The target is a YwqK family antitoxin from a Flavobacteriales bacterium: MKVIILSIALFTAVSLSAQDATGTKYNADGSVHSTCVIEGDHVWVTEYYSDGSVKEKGSYYRTLPDGPWERYDASGDLVVRGYFRQGRRDGRWQFFKTTDGGQMELYYETGVMVSGERYNAGGEVVEKR

The starting binder is a nanobody, numbered sequentially along its chain: QVQLQESGGGLVQAGGSLRLSCAASGYTSSIKFMGWYRQAPGKEREFVAAIVFAGITRYADSVKGRFTISRDNAKNTVYLQMNSLKPEDTAVYYCAAHTGSLGYTTYWGQGTQVTVSS

The two are predicted to dock like this:
Amino acid sequence: MKVIILSIALFTAVSLSAQDATGTKYNADGSVHSTCVIEGDHVWVTEYYSDGSVKEKGSYYRTLPDGPWERYDASGDLVVRGYFRQGRRDGRWQFFKTTDGGQMELYYETGVMVSGERYNAGGEVVEKR
Amino acid sequence: QVQLQESGGGLVQAGGSLRLSCAASGYTSSIKFMGWYRQAPGKEREFVAAIVFAGITRYADSVKGRFTISRDNAKNTVYLQMNSLKPEDTAVYYCAAHTGSLGYTTYWGQGTQVTVSS
């Protein structure tokens, strides 16, 4: 494993033995914009805020979003978690830190929202679909 | 918004070659990956080839060794060199560009017909 791969893999170390390749995309000022780890037809991408903290993580299969996806705010807190299948939202999608400090859970089948709930800051359901 | 324009399709004899082009315009800085898909009559659209960011290429098994994808970053253009063409390569070829984010958007070109005669 190359030193560059190990540096990237500190954020994704569980997959080091299966890596085919890695890559880095830079901002105009030379800071890291995003990195990737490639395993066969799967690509795992991490995007960063300008201070180097993680902004978004996601995976692709043959260039379509597929598998887990997460977004973080600038403080490092998870604000979205969900799944894609063949380029479409699929399964449970969770949105944290919504307006009023609550959260939302939506369920998708083949890109179509089929149900969902919204919770206030106290954890009480305030909307159902 | 991203616009994609394919060109280079046509009719060719089996064993021949074609080179497809896909020029991207608009908000091209948002593009993470570009690639090619194809759809034959009565079949589902299938993956052909892609360039991911880092310049790494991927191919469907059915085209490995015969097709080569490449990119000209200065022109925001992706090419598909198709050699040793077979009648089963006959399809409409679509360029795709992906702007991977939680708001995921795939942009597709209009498609270009490739017909390989025996």

The site consists of target strands and adjoining loops. The strands offer aliphatic surface at A21, V43 and V45, acids at E47 and E56, and aromatic rings at Y60, W69 and W93; the loops include Q19 and R62 through P65. All structures and binding effects here are computed predictions, with no experimental measurements behind them. Our baseline is the best design so far, initially the starting nanobody, which the modelling cannot place reliably on the target.

Q: Are A54I in CDR2 and Y104W in CDR3 likely to strengthen binding?

A: No, they are probably neutral. Both mutations add hydrophobic bulk, but the binder's position remains uncertain, so we cannot assign contacts to either. The baseline stays.

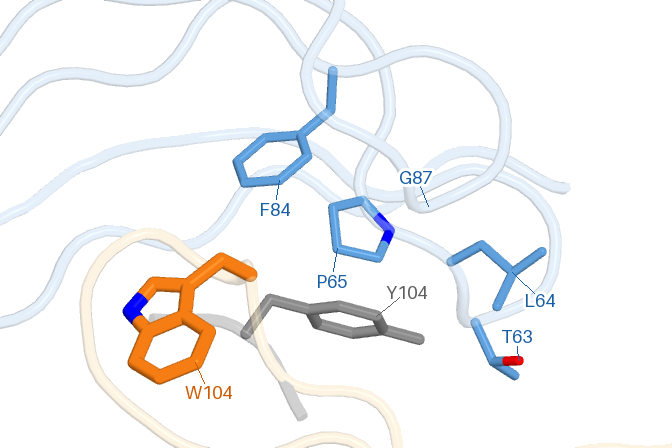
Y104W with target T63, L64, P65 and F84; close-ups show the old side chain in gray, the new in orange and target residues in blue. The close-ups each come from a single predicted structure, whose polar contacts are dashed; the text counts only contacts that most of the models share.

Q: If we make F53V in CDR2, with L102I and Y104F in CDR3, do we lose affinity?

A: No, predicted affinity is kept. This candidate trades a ring for a small branched side chain, rearranges a leucine and removes a hydroxyl, without settling into a definite orientation. We keep the baseline.

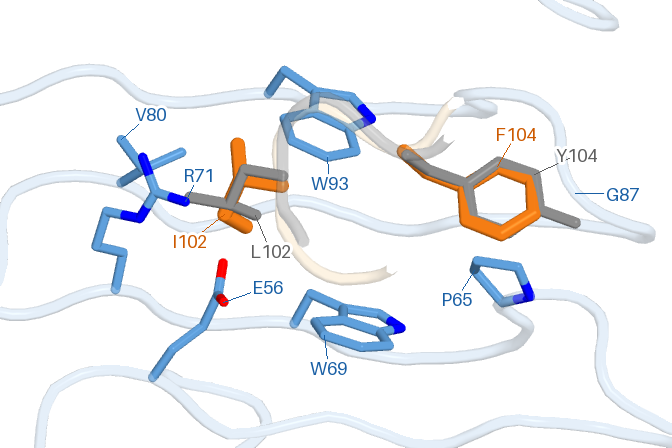
L102I and Y104F with target P65, W69, R71, V80 and W93.

Q: Where does T106D, in CDR3, stand relative to the baseline?

A: Level with it in predicted binding. The candidate can be placed, but its aspartate only grazes target L64, P65 and G87, none of which offers an opposite charge. The mutation is left behind.

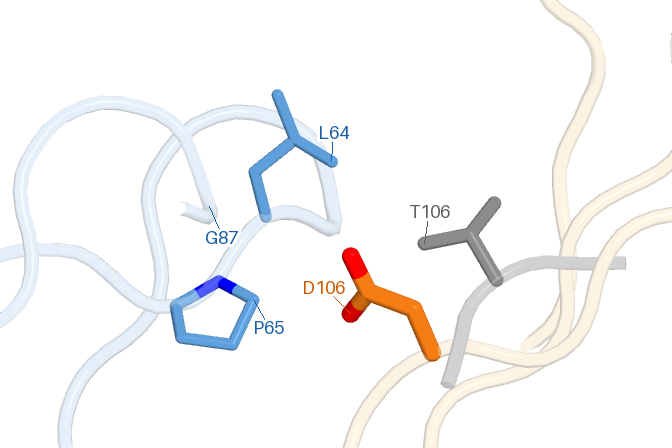
T106D with target L64, P65 and G87.

Q: Does S101Q, in CDR3, reduce affinity for the target?

A: No, computed affinity seems steady. The longer glutamine rests against target E56 and W69, yet that contact brings no evident advantage, and we retain serine.

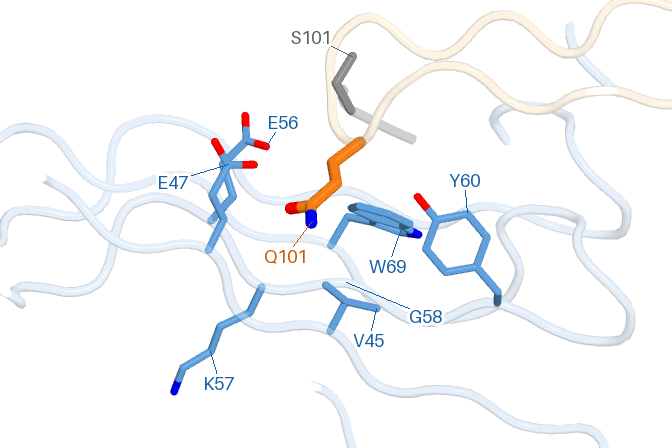
S101Q with target E47, E56, Y60 and W69.

Q: With F33Y in CDR1, A50V in CDR2 and L102I in CDR3, does the binder hold on as well as before?

A: No, it is predicted to hold on less well. Neither candidate nor baseline has a trustworthy placement, so contacts cannot explain the loss or single out a mutation. We discard all three.

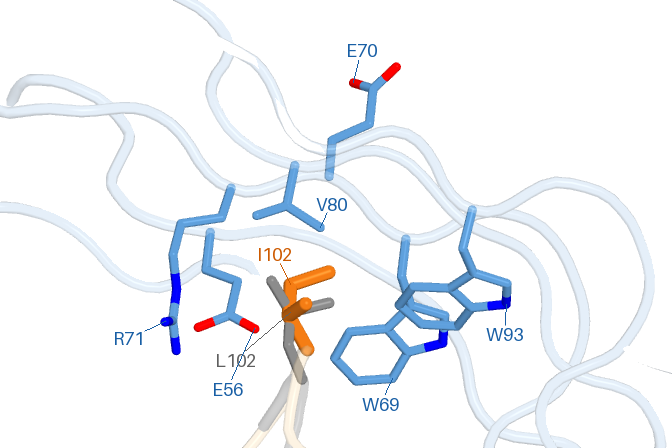
L102I with target W69, R71, V80 and W93.

Q: Are F53H in CDR2 and L102D in CDR3 likely to strengthen binding?

A: No, the pair is probably neutral. Two hydrophobic side chains become polar, and the binding arrangement is still unresolved. We are still working from the starting sequence.

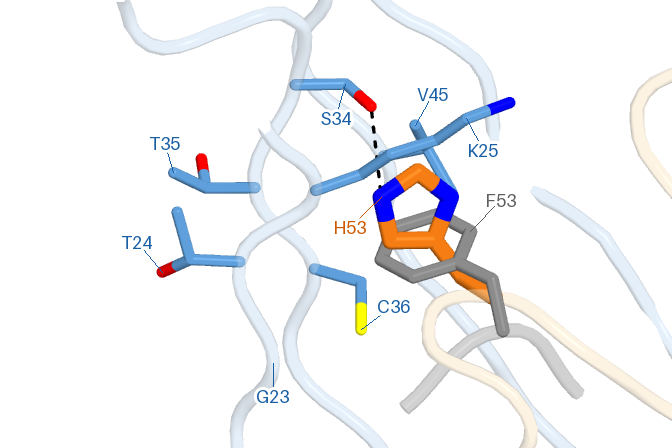
F53H with target K25, S34, C36 and V45.

Q: If we make R58L in CDR2, do we lose affinity?

A: No, we are predicted to gain it. The binder now takes a defined position, with its leucine against target Q19 and R62. Plausibly the old arginine was repelled by R62, whereas leucine can lie along that side chain's hydrocarbon stem. R58L enters the baseline.

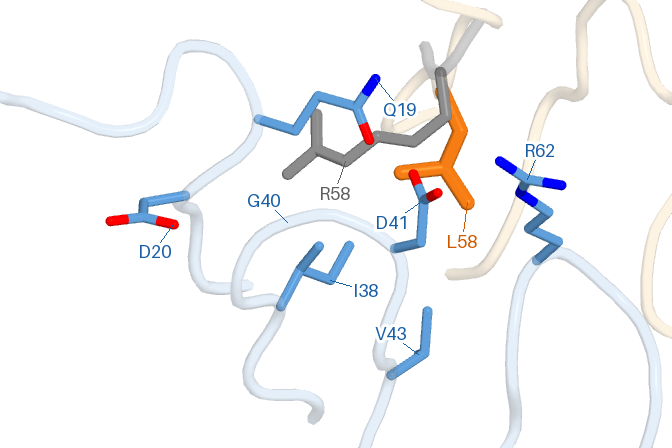
R58L with target Q19, I38, V43 and R62.

Q: Where does a candidate with K32R in CDR1 and L102I in CDR3 stand?

A: Ahead of the baseline, by prediction. The binder's lysine formed a salt bridge with target E47. Arginine, whose broad charged group can serve several partners, bridges to both E47 and E56, hydrogen-bonds to target Y60, and leans on that ring and V45.

Binder I102 keeps leucine's contacts with target R71, V80 and W93 and its backbone hydrogen bond to R89, adding contact with W69 and a backbone bond to E56. Binder F33 also reaches target V43. Either mutation could account for the gain, and both go forward.

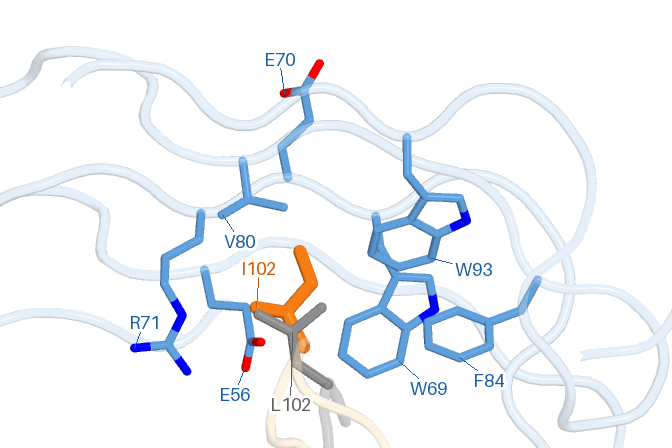
L102I with target E56, W69, R71, V80 and W93.

Q: Do R32H in CDR1 and A50L in CDR2 reduce affinity?

A: Yes, predicted affinity drops sharply, and the binder loses its reliable placement. Histidine is shorter than arginine and mostly uncharged, a poor substitute beside target E47 and E56. Leucine may also crowd target T63, which alanine just brushed. We cannot divide the blame, and keep neither.

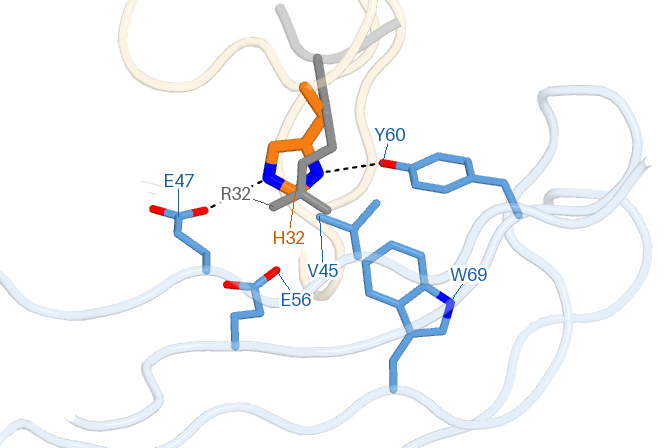
R32H with target V45, E47, E56 and Y60.

Q: With V52T, F53W and I56L, all in CDR2, does the binder hold on as well as before?

A: Yes, and even better in the model. Binder L56 spreads across target A21, T22, G23, C36 and I38, where isoleucine met only I38. Binder W53 gives up phenylalanine's contacts with target G23 and T35, but reaches V45 and hydrogen-bonds to S34, something tryptophan's ring NH makes possible. Position 52 stays marginal, skimming target C36 instead of I38.

Elsewhere, binder L58 gains target I38 and V43, while binder H98 exchanges contact with target Y60 and P65 for a hydrogen bond to T63. Better coverage of the strands may explain the gain, though no mutation is isolated. All three join the baseline.

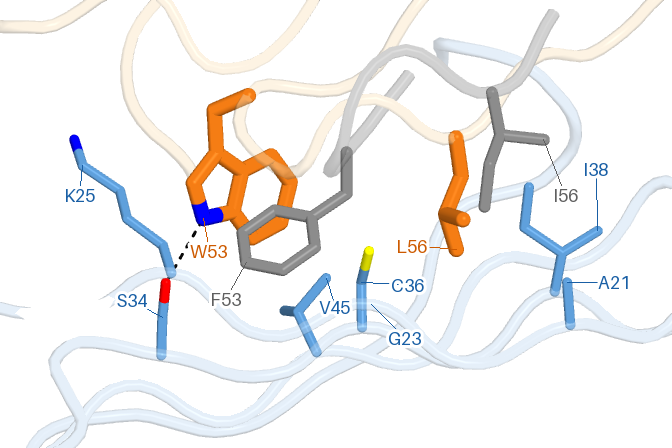
F53W and I56L with target A21, S34, C36, I38 and V45.

Q: Are A54I in CDR2 and G103D in CDR3 likely to strengthen binding?

A: Yes, likely. Alanine touched only target G23; isoleucine extends over T24, K25, T35 and C36 too. Binder W53 cedes target K25 and C36, binder L56 cedes G23, and the backbone of binder Y59 gains a hydrogen bond to target Q19.

The aspartate merely approaches target R71, where glycine had no lasting contact. Isoleucine looks the likelier contributor, but that is an inference, and it brought no gain alongside Y104W in the starting design. We adopt both mutations.

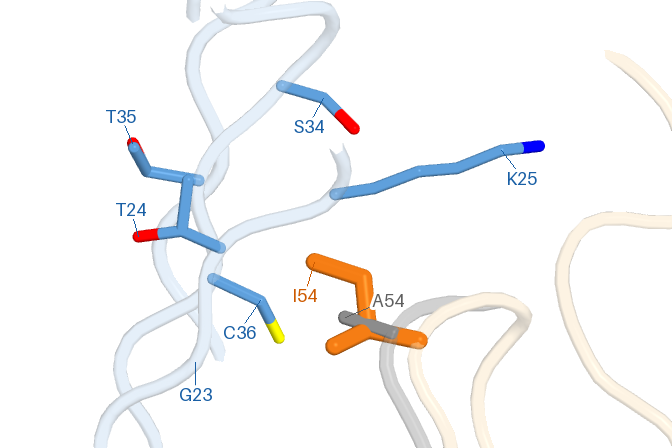
A54I with target G23, T24, K25, T35 and C36.

Q: If we make R32H in CDR1 and G100F in CDR3, do we lose affinity?

A: Yes, predicted affinity falls. Histidine hydrogen-bonds to target E47, but arginine's salt bridges and its bond to Y60 disappear. Phenylalanine covers target V45, E47, E56, K57, Y60 and W69, where glycine only grazed Y60, while binder S101 loses its hold on E56 and W69. Covering acids with a hydrophobic ring while removing their positive partner is plausibly costly. The baseline stands.

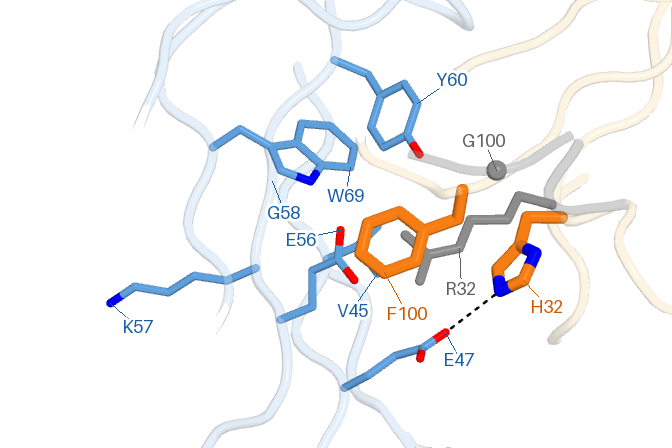
G100F and R32H with target E47, E56, Y60 and W69.

Q: Where does the CDR3 pair H98M and S101G stand?

A: Level with the baseline in computed binding. Methionine still touches target T63 but loses histidine's hydrogen bond. Glycine trades serine's bond to target E56 and contact with W69 for a backbone bond to Y60, and binder R32 lets go of E56 and Y60. New contacts, such as binder W53 with target C36, may compensate. Neither mutation is retained.

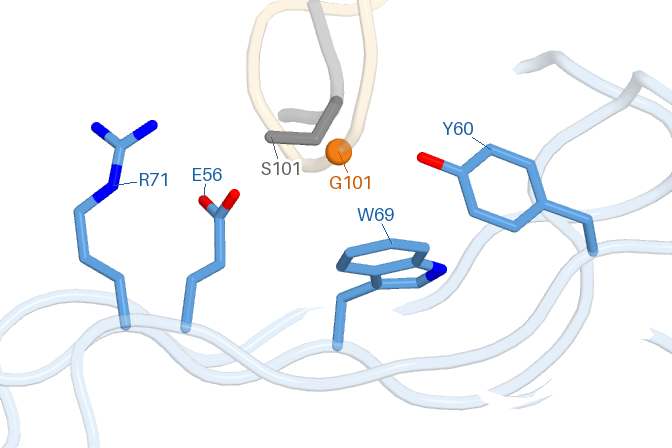
S101G with target E56, Y60 and W69.

Q: Do the reversions I54A in CDR2 and I102L in CDR3 reduce affinity?

A: Yes, modelled affinity seems to decrease. Alanine retreats to target G23 alone, and binder Y59 loses its bond to target Q19. Leucine preserves isoleucine's contacts and also touches target W69. This points toward position 54, although the changes come together. We keep both isoleucines.

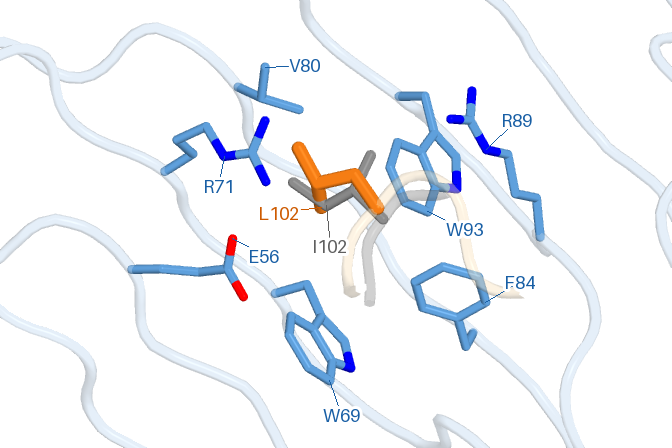
I102L with target W69, R71, V80 and W93.

Q: With S101G and T105Y in CDR3, does the binder hold on as well as before?

A: Yes, it is expected to hold just as well. Glycine again bonds to target Y60 through its backbone, replacing serine's contacts, and binder R32 again releases target E56 and Y60, so those links appear replaceable. Neither threonine nor tyrosine at 105 engages the target consistently. The baseline is unchanged.

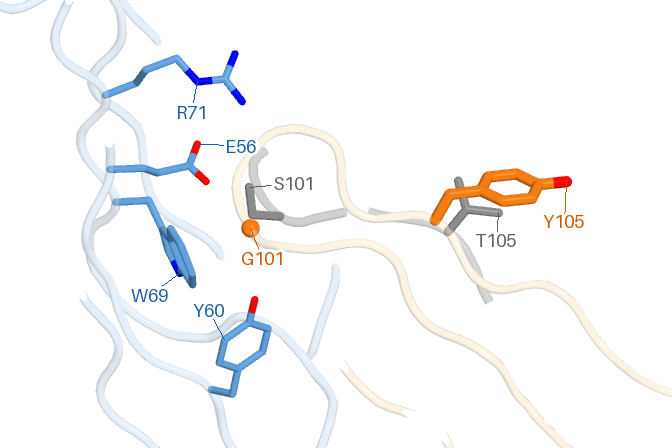
S101G and T105Y with target E56, Y60 and W69.

Q: Is L56S, in CDR2, likely to strengthen binding?

A: No, it probably weakens it. Serine retains only target I38, abandoning A21, T22 and C36; it seems too small and polar for this patch. Binder R32, W53 and I54 also lose interactions with target E56, S34 and T24, respectively. Leucine stays.

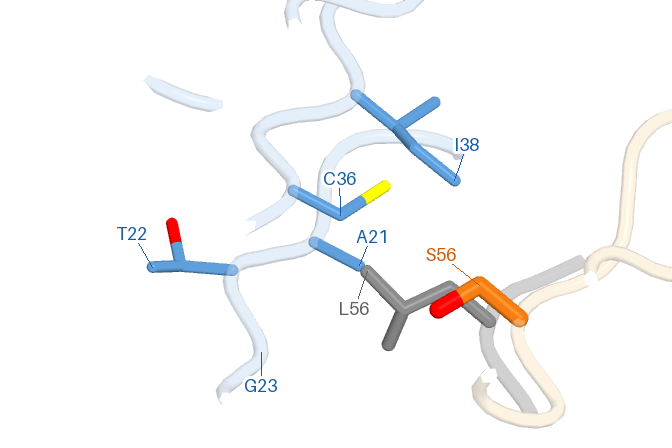
L56S with target A21, T22, C36 and I38.

Q: If we make L56F, do we lose affinity?

A: Yes, computed affinity falls. Phenylalanine keeps leucine's partners and adds target G23, yet binder R32, W53 and I54 suffer the same losses as with serine. Since smaller and larger replacements both fare worse, leucine's shape may be what seats the loop. We keep it.

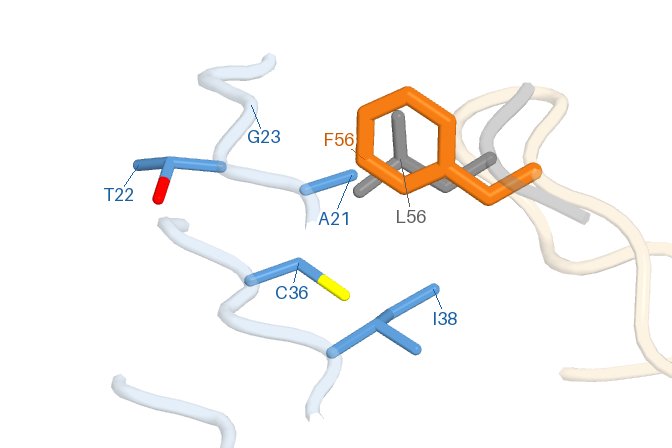
L56F with target A21, T22, G23, C36 and I38.

Q: Where does a candidate with F33K in CDR1 and A50S in CDR2 stand?

A: Far behind the baseline in predicted binding, with no dependable placement. Phenylalanine lay against target V43, Y60 and T63, and lysine would put a charge on that uncharged surface. This seems more disruptive than adding a hydroxyl at position 50, at the fringe of target T63, but the pair is not separated. Both are dropped.

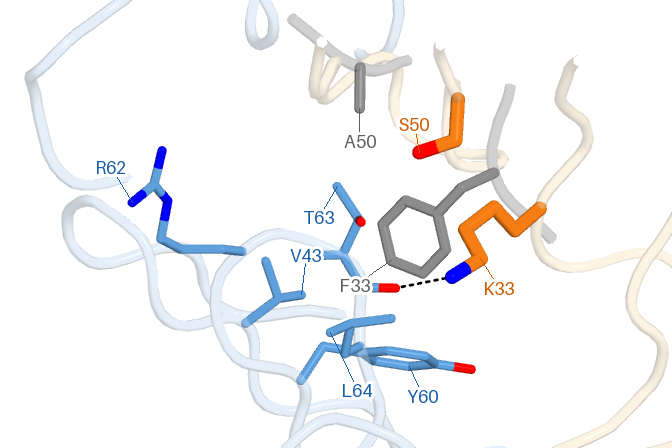
F33K and A50S with target V43, Y60, R62 and T63.

The best design overall carries K32R, V52T, F53W, A54I, I56L, R58L, L102I and G103D. It has a confidently modelled interface and is predicted to bind far better than the start: QVQLQESGGGLVQAGGSLRLSCAASGYTSSIRFMGWYRQAPGKEREFVAAITWIGLTLYADSVKGRFTISRDNAKNTVYLQMNSLKPEDTAVYYCAAHTGSIDYTTYWGQGTQVTVSS

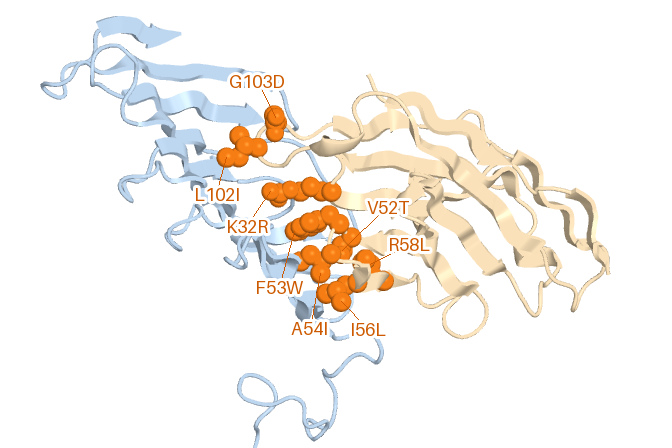
The final complex, with the target pale blue, the binder pale orange and side chains that differ from the start as orange spheres.

What does this target want? The predictions favor hydrophobic CDR2 side chains of fitting shape: isoleucine at 54 over target G23 to K25, leucine at 56 between target A21 and I38, and leucine in place of arginine at 58 beside target R62. They also favor tryptophan at 53, bonding to target S34. The evidence is most direct for 56 and 58, which were changed alone.

In CDR1, the models favor arginine at 32 facing target E47 and E56, and phenylalanine at 33 against target V43 and Y60. In CDR3, they favor an aliphatic side chain at 102 against target V80 and W93, while 98, 101 and 105 appear more tolerant. Binder Y37, F47 and Y104 complete the hold on the target's R62 to P65 loop.

The predictions argue against serine or phenylalanine at 56. With less certainty, because these changes came in combinations, they also discourage histidine at 32, lysine or tyrosine at 33, alanine at 54, phenylalanine at 100, and anything larger than alanine at 50.